# Fitting a nanobody to dephospho-CoA kinase

A glutamate on one helix of dephospho-CoA kinase from Treponema made an unusual landmark: in the starting model, a nanobody loop met it with a run of backbone hydrogen bonds. That kinase, which catalyzes the last reaction of coenzyme A synthesis, was the target. All structures and binding effects here were computed, and it would take experiments to confirm them.

Target sequence: MILCVTGPMAAGKNAVCRILEERGFIALDADRQVHGAIEKAAPEIIKTFSKEANAQNITLTDKNERINRRELGRLLFTSKDLLAKQERIVYPVIIEETKRFIQKQQEQKKEADIILNATVLYKTPELLRLCKYIIYVDAPKITRIVRALKRDRMPLRQILSRFATQKGLFSEYKKTGVPIIKITNAGSEKKLKSAIKSLSILQ

Starting nanobody: QVQLQESGGGLVQAGGSLRLSCAVSGITVSFASMYWYRQAPGKQRELVAIIGLFGTLIYADSAKGRFTISRDNTKNTVYLQMDNLKPEDTAVYYCNAHADYVDYWGQGTQVTVSS

In silico complex, binder last:
């Protein structure tokens, strides 16, 4: 079966993915993979955005003509219309390559157990419809702040910015109609393992 | 430029052991899903072992209990220890990495197990 594993920053979705991987699931981290999709789409990104980037003194490529993702992000942050254009370019690549990864695993095992580990998989409804369930990993806000400060060594300003951009994340997944299993990761790893082991979908 | 280079293949008698190495450059093995495949003459390529994205070791049924996949992050290298080899294990063995939506393949190394 294919599962979407998602959740806000510092909720512990990677810990859930590790526990599921120990049960035979094979994971794709779509958030880590996105820069490969950007590089595959680089000619179209450059063609589409060079005029707007030049107008804002933003250089879209580095000295090797690879996409500078930080500079691209700066440009896209300025306009919802530019972000929508980029998504129309990049999401088809993400969909095709994620399906290719799934097919690769299914060629080895007919009903391969697969995790799509992603924050914003709801933005690719075609991929989300392949998932039987959404595992939404959450934790209390205070717990997530402490984890981000101490374990991830993230500055507080960056933490608050990320929390603001992730407002309504659960609501976006509820809108999709895919069944959601909410897991609260507020305690020990032992408790988390027990909660996952008891999930009826894994029986 | 990403490159995967297998080594350690050769001829071995049944019951023997070999250790395959996959030296990787251009990506970091700890950030990729790493695979060993094999292909015997006239057959399709089949999975042997995986190091999952979160470090979990996964084996095909044909490899369980005899083969061990591992990695050395300081050398950026993945290994396949093959023990109690059988003639049926004769194949070209391929290292594969999945990173950045790309599947990278090595050239393969021949393993031949004589009876």
């Amino acid at each position: 079966m294919i599962l979407c594993v998602t959740g806000p920053m510092a909720a512990g979705k990677n810990a859930v993915c590790r526990i599921l991987e120990e049960r035979g699931f094979i994971a794709l981290d779509a958030d880590r993979q996105v820069h490969g999709a950007i590089e595959k789409a680089a000619p179209e990104i450059i063609k589409t955005f060079s005029k707007e980037a030049n107008a804002q003194n933003i250089t879209l490529t580095d000295k090797n003509e690879r996409i500078n993702r930080r500079e691209l992000g700066r440009l896209l942050f300025t306009s919802k219309d530019l972000l929508a254009k980029q998504e129309r370019i990049v999401y088809p690549v993400i969909i095709e390559e994620t399906k290719r990864f799934i097919q690769k695993q299914q060629e080895q095992k007919k009903e391969a157990d697969i995790i799509l580990n992603a924050t914003v998989l709801y933005k690719t409804p075609e991929l989300l419809r392949l998932c039987k369930y959404i595992i939404y990993v959450d934790a209390p806000k205070i717990t997530r702040i402490v984890r981000a400060l101490k374990r991830d060594r993230m500055p507080l300003r960056q933490i608050l910015s990320r929390f603001a951009t992730q407002k309504g994340l659960f609501s976006e997944y509820k809108k999709t109609g895919v069944p959601i299993i909410k897991i609260t990761n507020a305690g020990s790893e032992k408790k988390l393992k027990s909660a996952i082991k008891s999930l009826s979908i894994l029986q | 430029q990403v490159q995967l280079q297998e080594s350690g293949g050769g001829l071995v008698q049944a019951g023997g052991s070999l250790r395959l190495s996959c030296a990787v450059s251009g990506i970091t093995v700890s950030f990729a899903s790493m695979y060993w495949y094999r292909q015997a003459p006239g057959k399709q390529r089949e999975l042997v072992a995986i190091i999952g994205l979160f470090g979990t070791l996964i084996y095909a049924d044909s490899a369980k209990g005899r083969f061990t996949i591992s990695r050395d992050n300081t050398k950026n290298t993945v290994y396949l220890q093959m023990d109690n080899l059988k003639p049926e294990d004769t194949a070209v063995y391929y290292c594969n990495a999945h990173a950045d939506y790309v599947d990278y393949w090595g050239q393969g190394t021949q393993v031949t197990v004589s009876s």

Residues were numbered sequentially along each chain, without an antibody numbering scheme. The glutamate was the target's Glu21, and the loop was the binder's CDR2. The binder's CDR1 and framework met the target helix carrying Lys104, while CDR3 reached from that helix toward the target's Gln33. At each step, a script made one replacement in the running best.

## 1. Lysine in place of Leu53

Lysine in place of Leu53, in CDR2, was predicted to bind far worse than the starting design. Leucine had rested against the target's Asp29 and bonded to Glu21 through its backbone. A positive charge might seem suited to those acidic neighbors, but the variant had no reliable pose, leaving the cause uncertain.

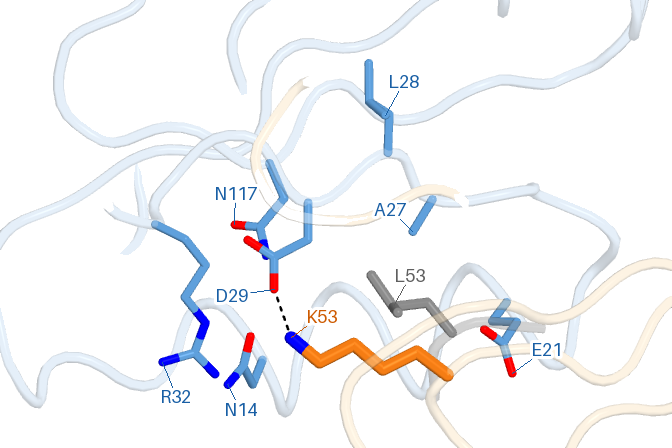
Lysine (orange) in place of Leu53 (gray), with target residues in blue, including Glu21, Ala27 and Asp29. Dashes in these pictures mark polar contacts in a single prediction; a bond that most other predictions lack is treated as absent in the text.

## 2. Leucine in place of Phe54

Leucine in place of CDR2's Phe54 was computed to be strongly unfavorable. The phenyl ring had nestled among the target's Asn14, Cys17, Arg18, Glu21 and Ala27. With leucine, the nanobody could not be placed confidently, suggesting that a smaller, branched hydrophobe filled this niche poorly.

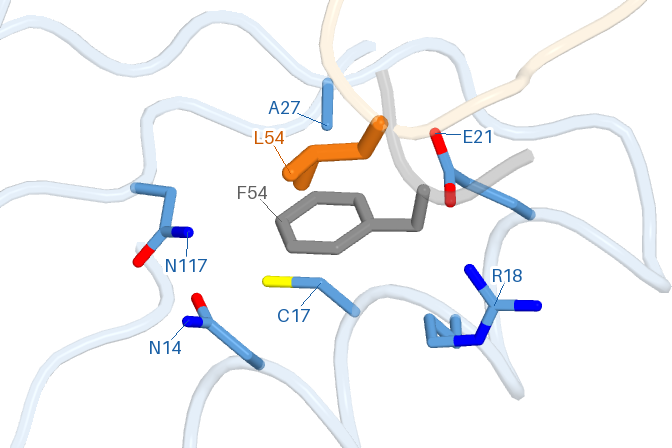
Leucine in place of Phe54, beside the target's Asn14, Cys17, Arg18 and Glu21.

## 3. Histidine in place of Phe54

With histidine in place of Phe54, predicted binding was again far worse, and the starting design remained the running best. No dependable pose emerged. Histidine kept a flat ring, but a smaller, more polar one, so the niche around the target's Cys17 probably needed both size and hydrophobicity.

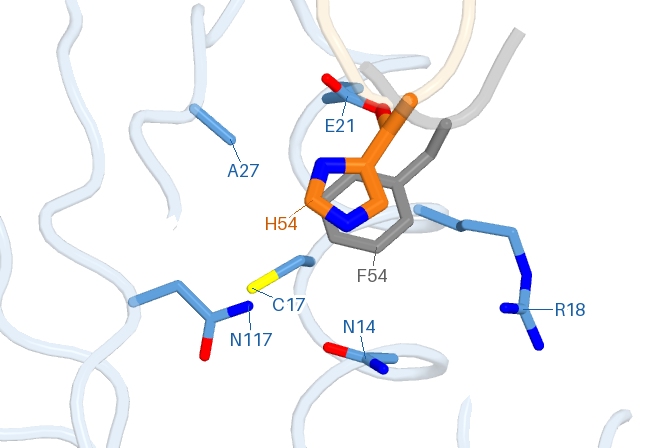
Histidine in place of Phe54, with the target's Cys17, Arg18, Glu21 and Ala27.

## 4. Tryptophan in place of His98

Tryptophan in place of His98, in CDR3, was predicted to bind far better and became the running best. Histidine had leaned on the target's Phe101 alone, whereas tryptophan also reached Leu28 and Glu97. Its broad indole ring likely buried more nonpolar surface. Neighboring contacts shifted too: the binder's Asp100 and Tyr101 traded backbone hydrogen bonds to the target's Gln33 for bonds to the target backbone at Gly36 and Ala30, respectively.

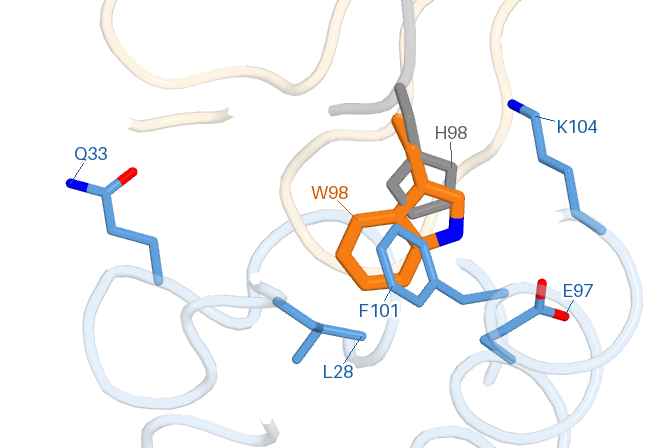
Tryptophan in place of His98, with the target's Leu28, Glu97 and Phe101.

## 5. Arginine in place of Tyr101

Arginine in place of CDR3's Tyr101 was computed to be highly unfavorable and was discarded. Tyrosine had lain against the target's Ala30, Val34, Ala37 and Ile94. The variant gave no trustworthy pose, plausibly because this nonpolar patch offered little to compensate for burying a charge.

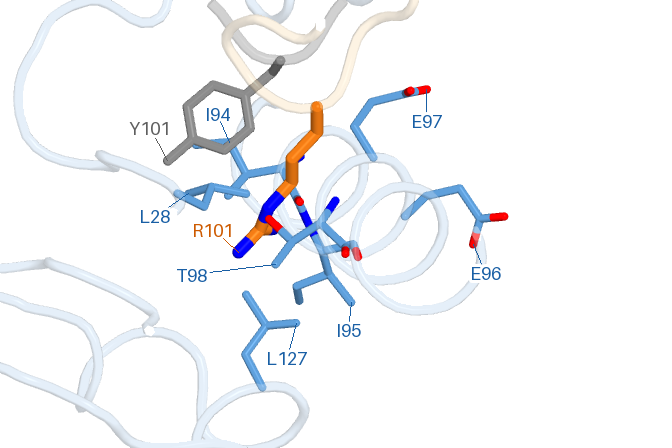
Arginine in place of Tyr101, laid onto the earlier design's pose near the target's Leu28, Ile94, Glu97 and Thr98.

## 6. Serine in place of Asp100

The design with serine in place of Asp100, in CDR3, was predicted to bind worse and was not kept. Aspartate had packed against the target's Gln33 and shared a backbone hydrogen bond with Gly36; serine made only a backbone bond to Gln33. The binder's Trp98 exchanged the target's Leu28 for Arg100 and Lys104, and its Tyr101 left the target's Ala30, so the cost may have been spread along the loop.

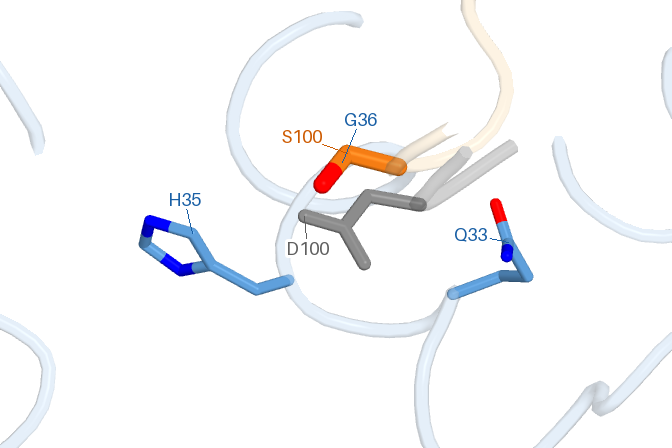
Serine in place of Asp100, with the target's Gln33, His35 and Gly36.

## 7. Glycine in place of Tyr35

Glycine in place of Tyr35, in CDR1, made predicted binding far worse. In the running best, tyrosine had only grazed the target's Ile26, Phe101, Lys104 and Gln105, yet without it no convincing pose remained. Such light contacts did not explain the loss; perhaps the ring also braced the nanobody's own binding face.

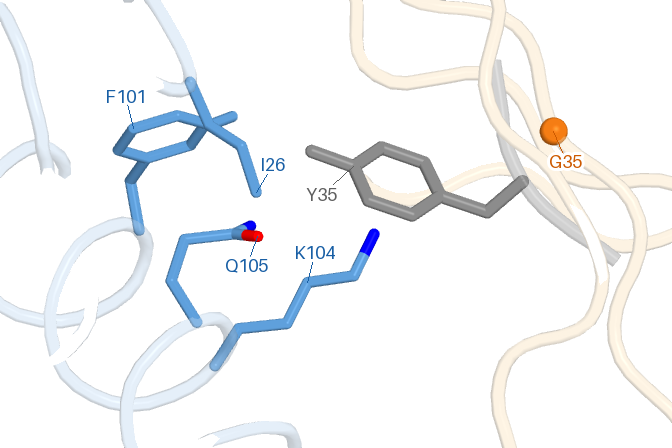
Glycine in place of Tyr35, with the target's Ile26, Phe101, Lys104 and Gln105.

## 8. Isoleucine in place of Tyr101

Isoleucine in place of Tyr101 was computed to be about neutral, so the running best stood. It lacked tyrosine's hydrogen bond to the target's Ala30 but packed against Gly36, Ala37, Val93 and Glu97. The binder's Asp100 gained a salt bridge to the target's Arg32 while losing Gln33 and Gly36. Gains and losses apparently balanced.

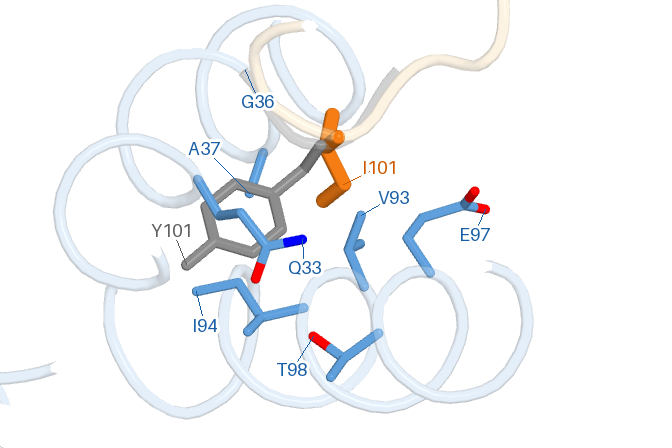
Isoleucine in place of Tyr101, near the target's Gly36, Ala37, Val93 and Glu97.

## 9. Asparagine in place of Leu53

With asparagine in place of Leu53, the nanobody was predicted to bind far worse. The backbone bond to the target's Glu21 survived, but packing against Ala27 and Asp29 disappeared. Since asparagine was a polar substitute of fairly similar shape, the result pointed to a need for nonpolar contact here.

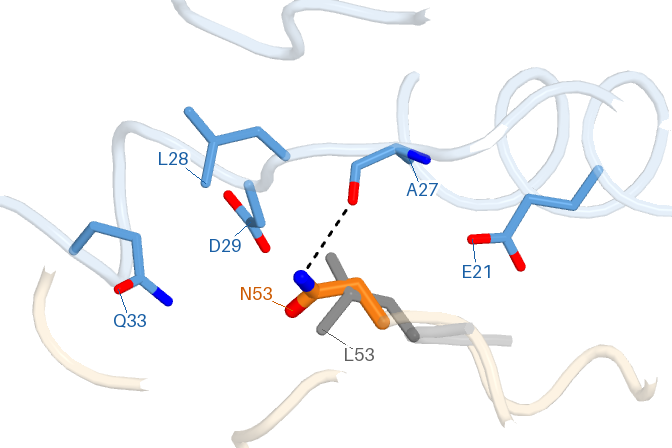
Asparagine in place of Leu53, with the target's Glu21, Ala27 and Asp29.

## 10. Glycine in place of Tyr101

Glycine in place of Tyr101 was computed to be favorable and joined Trp98 in the running best. Tyrosine's packing and hydrogen bond vanished, and glycine merely brushed the target. However, the binder's Trp98 gained a hydrogen bond to the target's Gln33 and contact with its Arg100, while the binder's Asp100 formed a salt bridge with the target's Arg32.

Glycine may have let CDR3 settle more comfortably. Isoleucine had produced the same salt bridge without a net benefit, so that pairing alone was not a sufficient explanation.

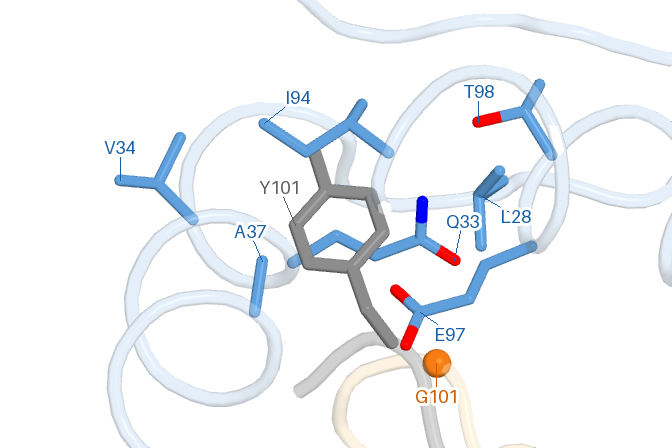
Glycine in place of Tyr101, with the target's Gln33, Val34, Ala37, Ile94 and Glu97.

## 11. Alanine in place of Gly55

Alanine in place of CDR2's Gly55 was predicted to bind far worse and was dropped. Glycine had bonded to the target's Glu21 through its backbone, and the variant could not be positioned reliably. The contacts did not reveal why one methyl group cost so much.

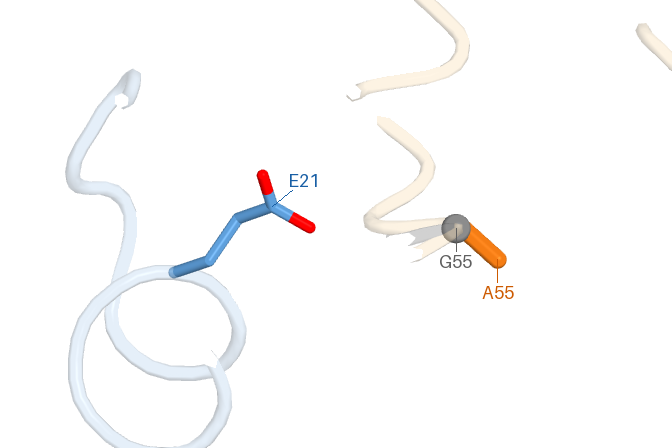
Alanine in place of Gly55, laid onto the earlier design's pose beside the target's Glu21.

## 12. Alanine in place of Ser33

In CDR1, alanine in place of Ser33 was computed to be unfavorable. Serine had just skimmed the target's Ala27, and alanine made no lasting contact. Elsewhere, the binder's Leu47, Gly55 and Trp98 lost interactions with the target's Gln108, Glu21 and Leu28, respectively. The hydroxyl may therefore have helped organize the binding surface indirectly.

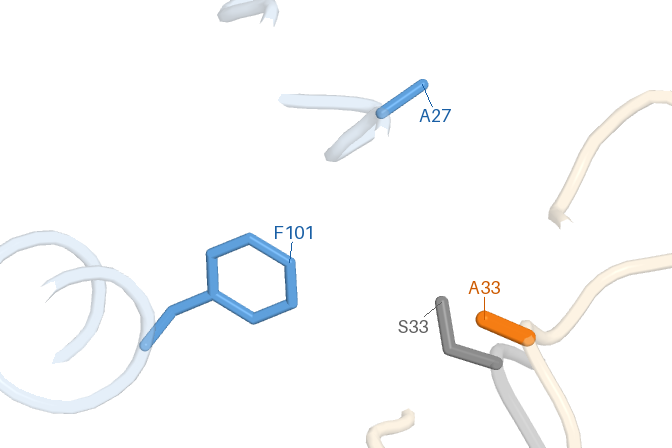
Alanine in place of Ser33, with the target's Ala27 and Phe101.

## 13. Phenylalanine in place of Leu53

Phenylalanine in place of Leu53 was predicted to bind worse, so leucine stayed. The ring retained contact with the target's Asp29 and reached Arg32, but gave up Ala27 and Leu28; the backbone bond to Glu21 held. Leucine's branched shape seemed to fit this target strand better than a larger, flat hydrophobe did.

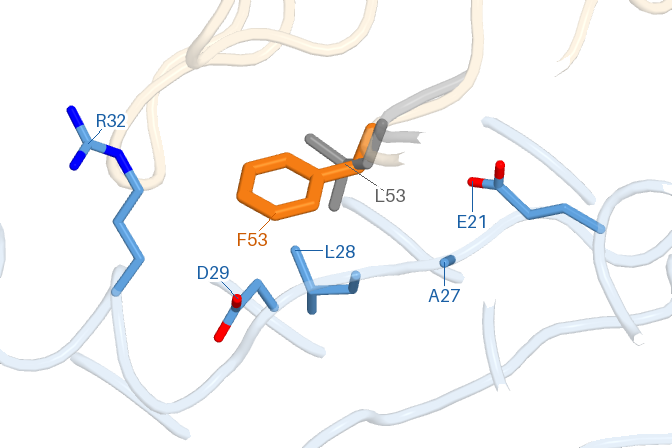
Phenylalanine in place of Leu53, with the target's Ala27, Leu28, Asp29 and Arg32.

## 14. Glycine in place of Thr56

With glycine in place of CDR2's Thr56, the design was predicted to bind better and became the running best. Threonine's side chain had touched and hydrogen-bonded to the target's Glu21, and glycine kept only the backbone bond. Farther away, the binder's Gly101 gained a backbone bond to the target's Arg100, while the binder's Leu47 lost one to the target's Gln108. Added flexibility may have eased the overall fit, though the local contacts did not explain the gain.

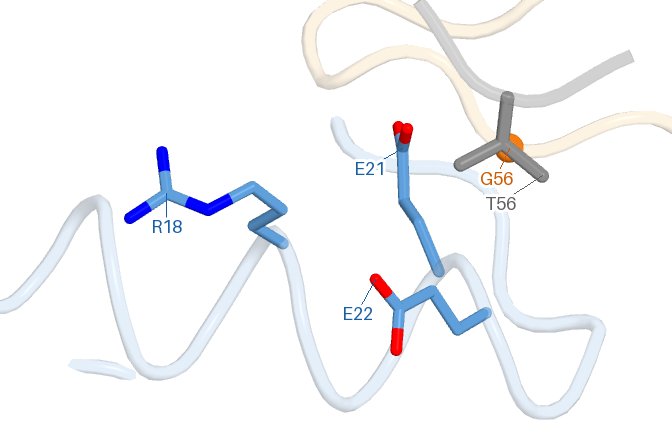
Glycine in place of Thr56, with the target's Arg18, Glu21 and Glu22.

## 15. Glutamine in place of Asp103

Glutamine in place of Asp103, in CDR3, was computed to be strongly unfavorable. Aspartate had formed a salt bridge with the target's Lys104, which neutral glutamine scarcely contacted. The binder's Tyr35 also lost its hold on the target's Lys104 and Gln105, suggesting that the charge pair had steadied this part of the interface.

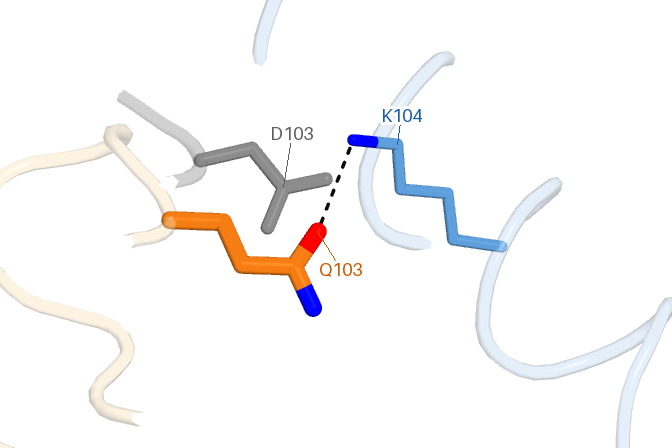
Glutamine in place of Asp103, beside the target's Lys104.

## 16. Asparagine in place of Gly55

Asparagine in place of Gly55 left predicted binding essentially unchanged and was not carried forward. The backbone bond to the target's Glu21 persisted. Asparagine's tolerance for glycine-like backbone angles could explain why it fared better than alanine, although the binder's neighboring Gly56 had not been present when alanine was tried.

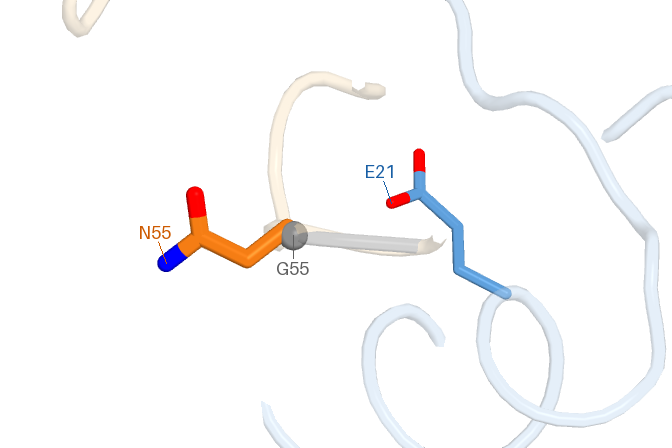
Asparagine in place of Gly55, beside the target's Glu21.

## 17. Arginine in place of Trp98

Arginine in place of Trp98 was predicted to bind far worse. Tryptophan had sat among the target's Leu28, Glu97, Arg100 and Phe101, and its replacement left no credible pose. Arginine probably could not supply the same broad nonpolar face, and the target's Arg100 may have repelled it.

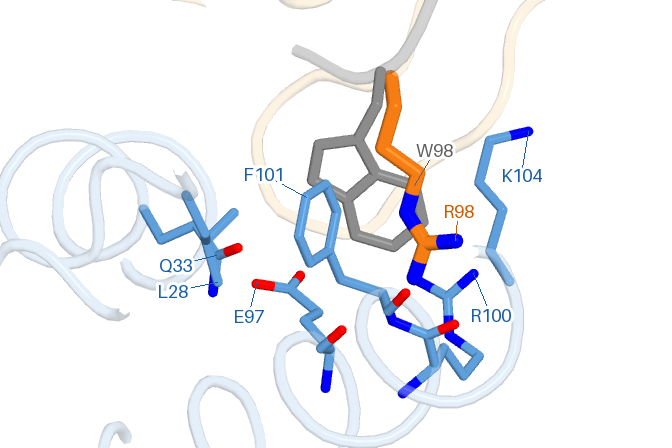
Arginine in place of Trp98, laid onto the earlier design's pose with the target's Leu28, Glu97, Arg100 and Phe101.

## 18. Aspartate in place of Tyr35

Aspartate in place of Tyr35 was computed to be highly unfavorable. In the running best, tyrosine lay against the target's Lys104 and hydrogen-bonded to Gln105. Aspartate hardly reached that lysine despite its opposite charge. Together with the glycine result, this suggested that the position needed bulk and reach.

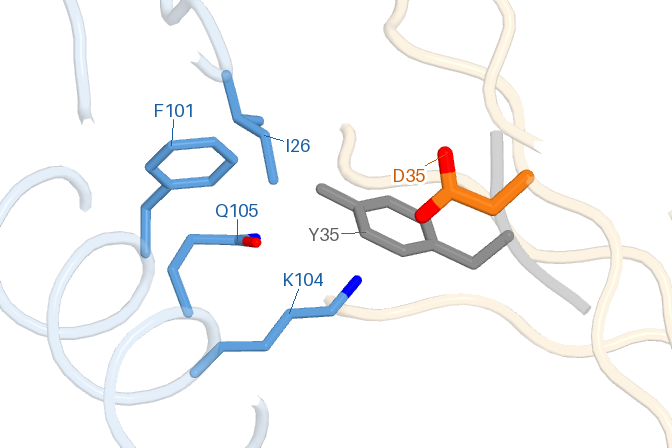
Aspartate in place of Tyr35, with the target's Ile26, Phe101, Lys104 and Gln105.

## The final design

The overall best came from step 14 and carried tryptophan in place of His98, glycine in place of Tyr101 and glycine in place of Thr56. It was predicted to bind far better than the start, with a confidently modelled interface.

Final nanobody: QVQLQESGGGLVQAGGSLRLSCAVSGITVSFASMYWYRQAPGKQRELVAIIGLFGGLIYADSAKGRFTISRDNTKNTVYLQMDNLKPEDTAVYYCNAWADGVDYWGQGTQVTVSS

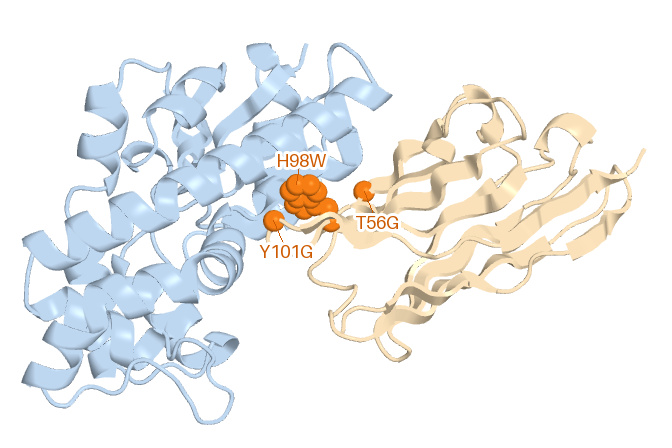
The whole final complex, with the target pale blue, the binder pale orange and the side chains that differ from the start as orange spheres.

## What the target wanted

In CDR2, the predictions favored backbone hydrogen bonds to the target's Glu21, alongside well-fitted hydrophobes: the binder's Leu53 on the target strand around Ala27, and its Phe54 beside the target's Cys17. Glycine suited binder positions 55 and 56, with asparagine tolerated at 55 next to Gly56.

In CDR3, they favored a large aromatic at 98 against the target's Leu28 and Phe101, aspartate at binder position 100 and glycine at 101. Around the target's Lys104, they favored a negative charge at binder position 103 and a tyrosine at 35, with the binder's Ser33 apparently giving indirect support to the interface.

The predictions argued against polar or differently shaped side chains at binder positions 53 and 54, alanine at 55, arginine at 98 or 101, shrinking Tyr35 and neutralizing Asp103.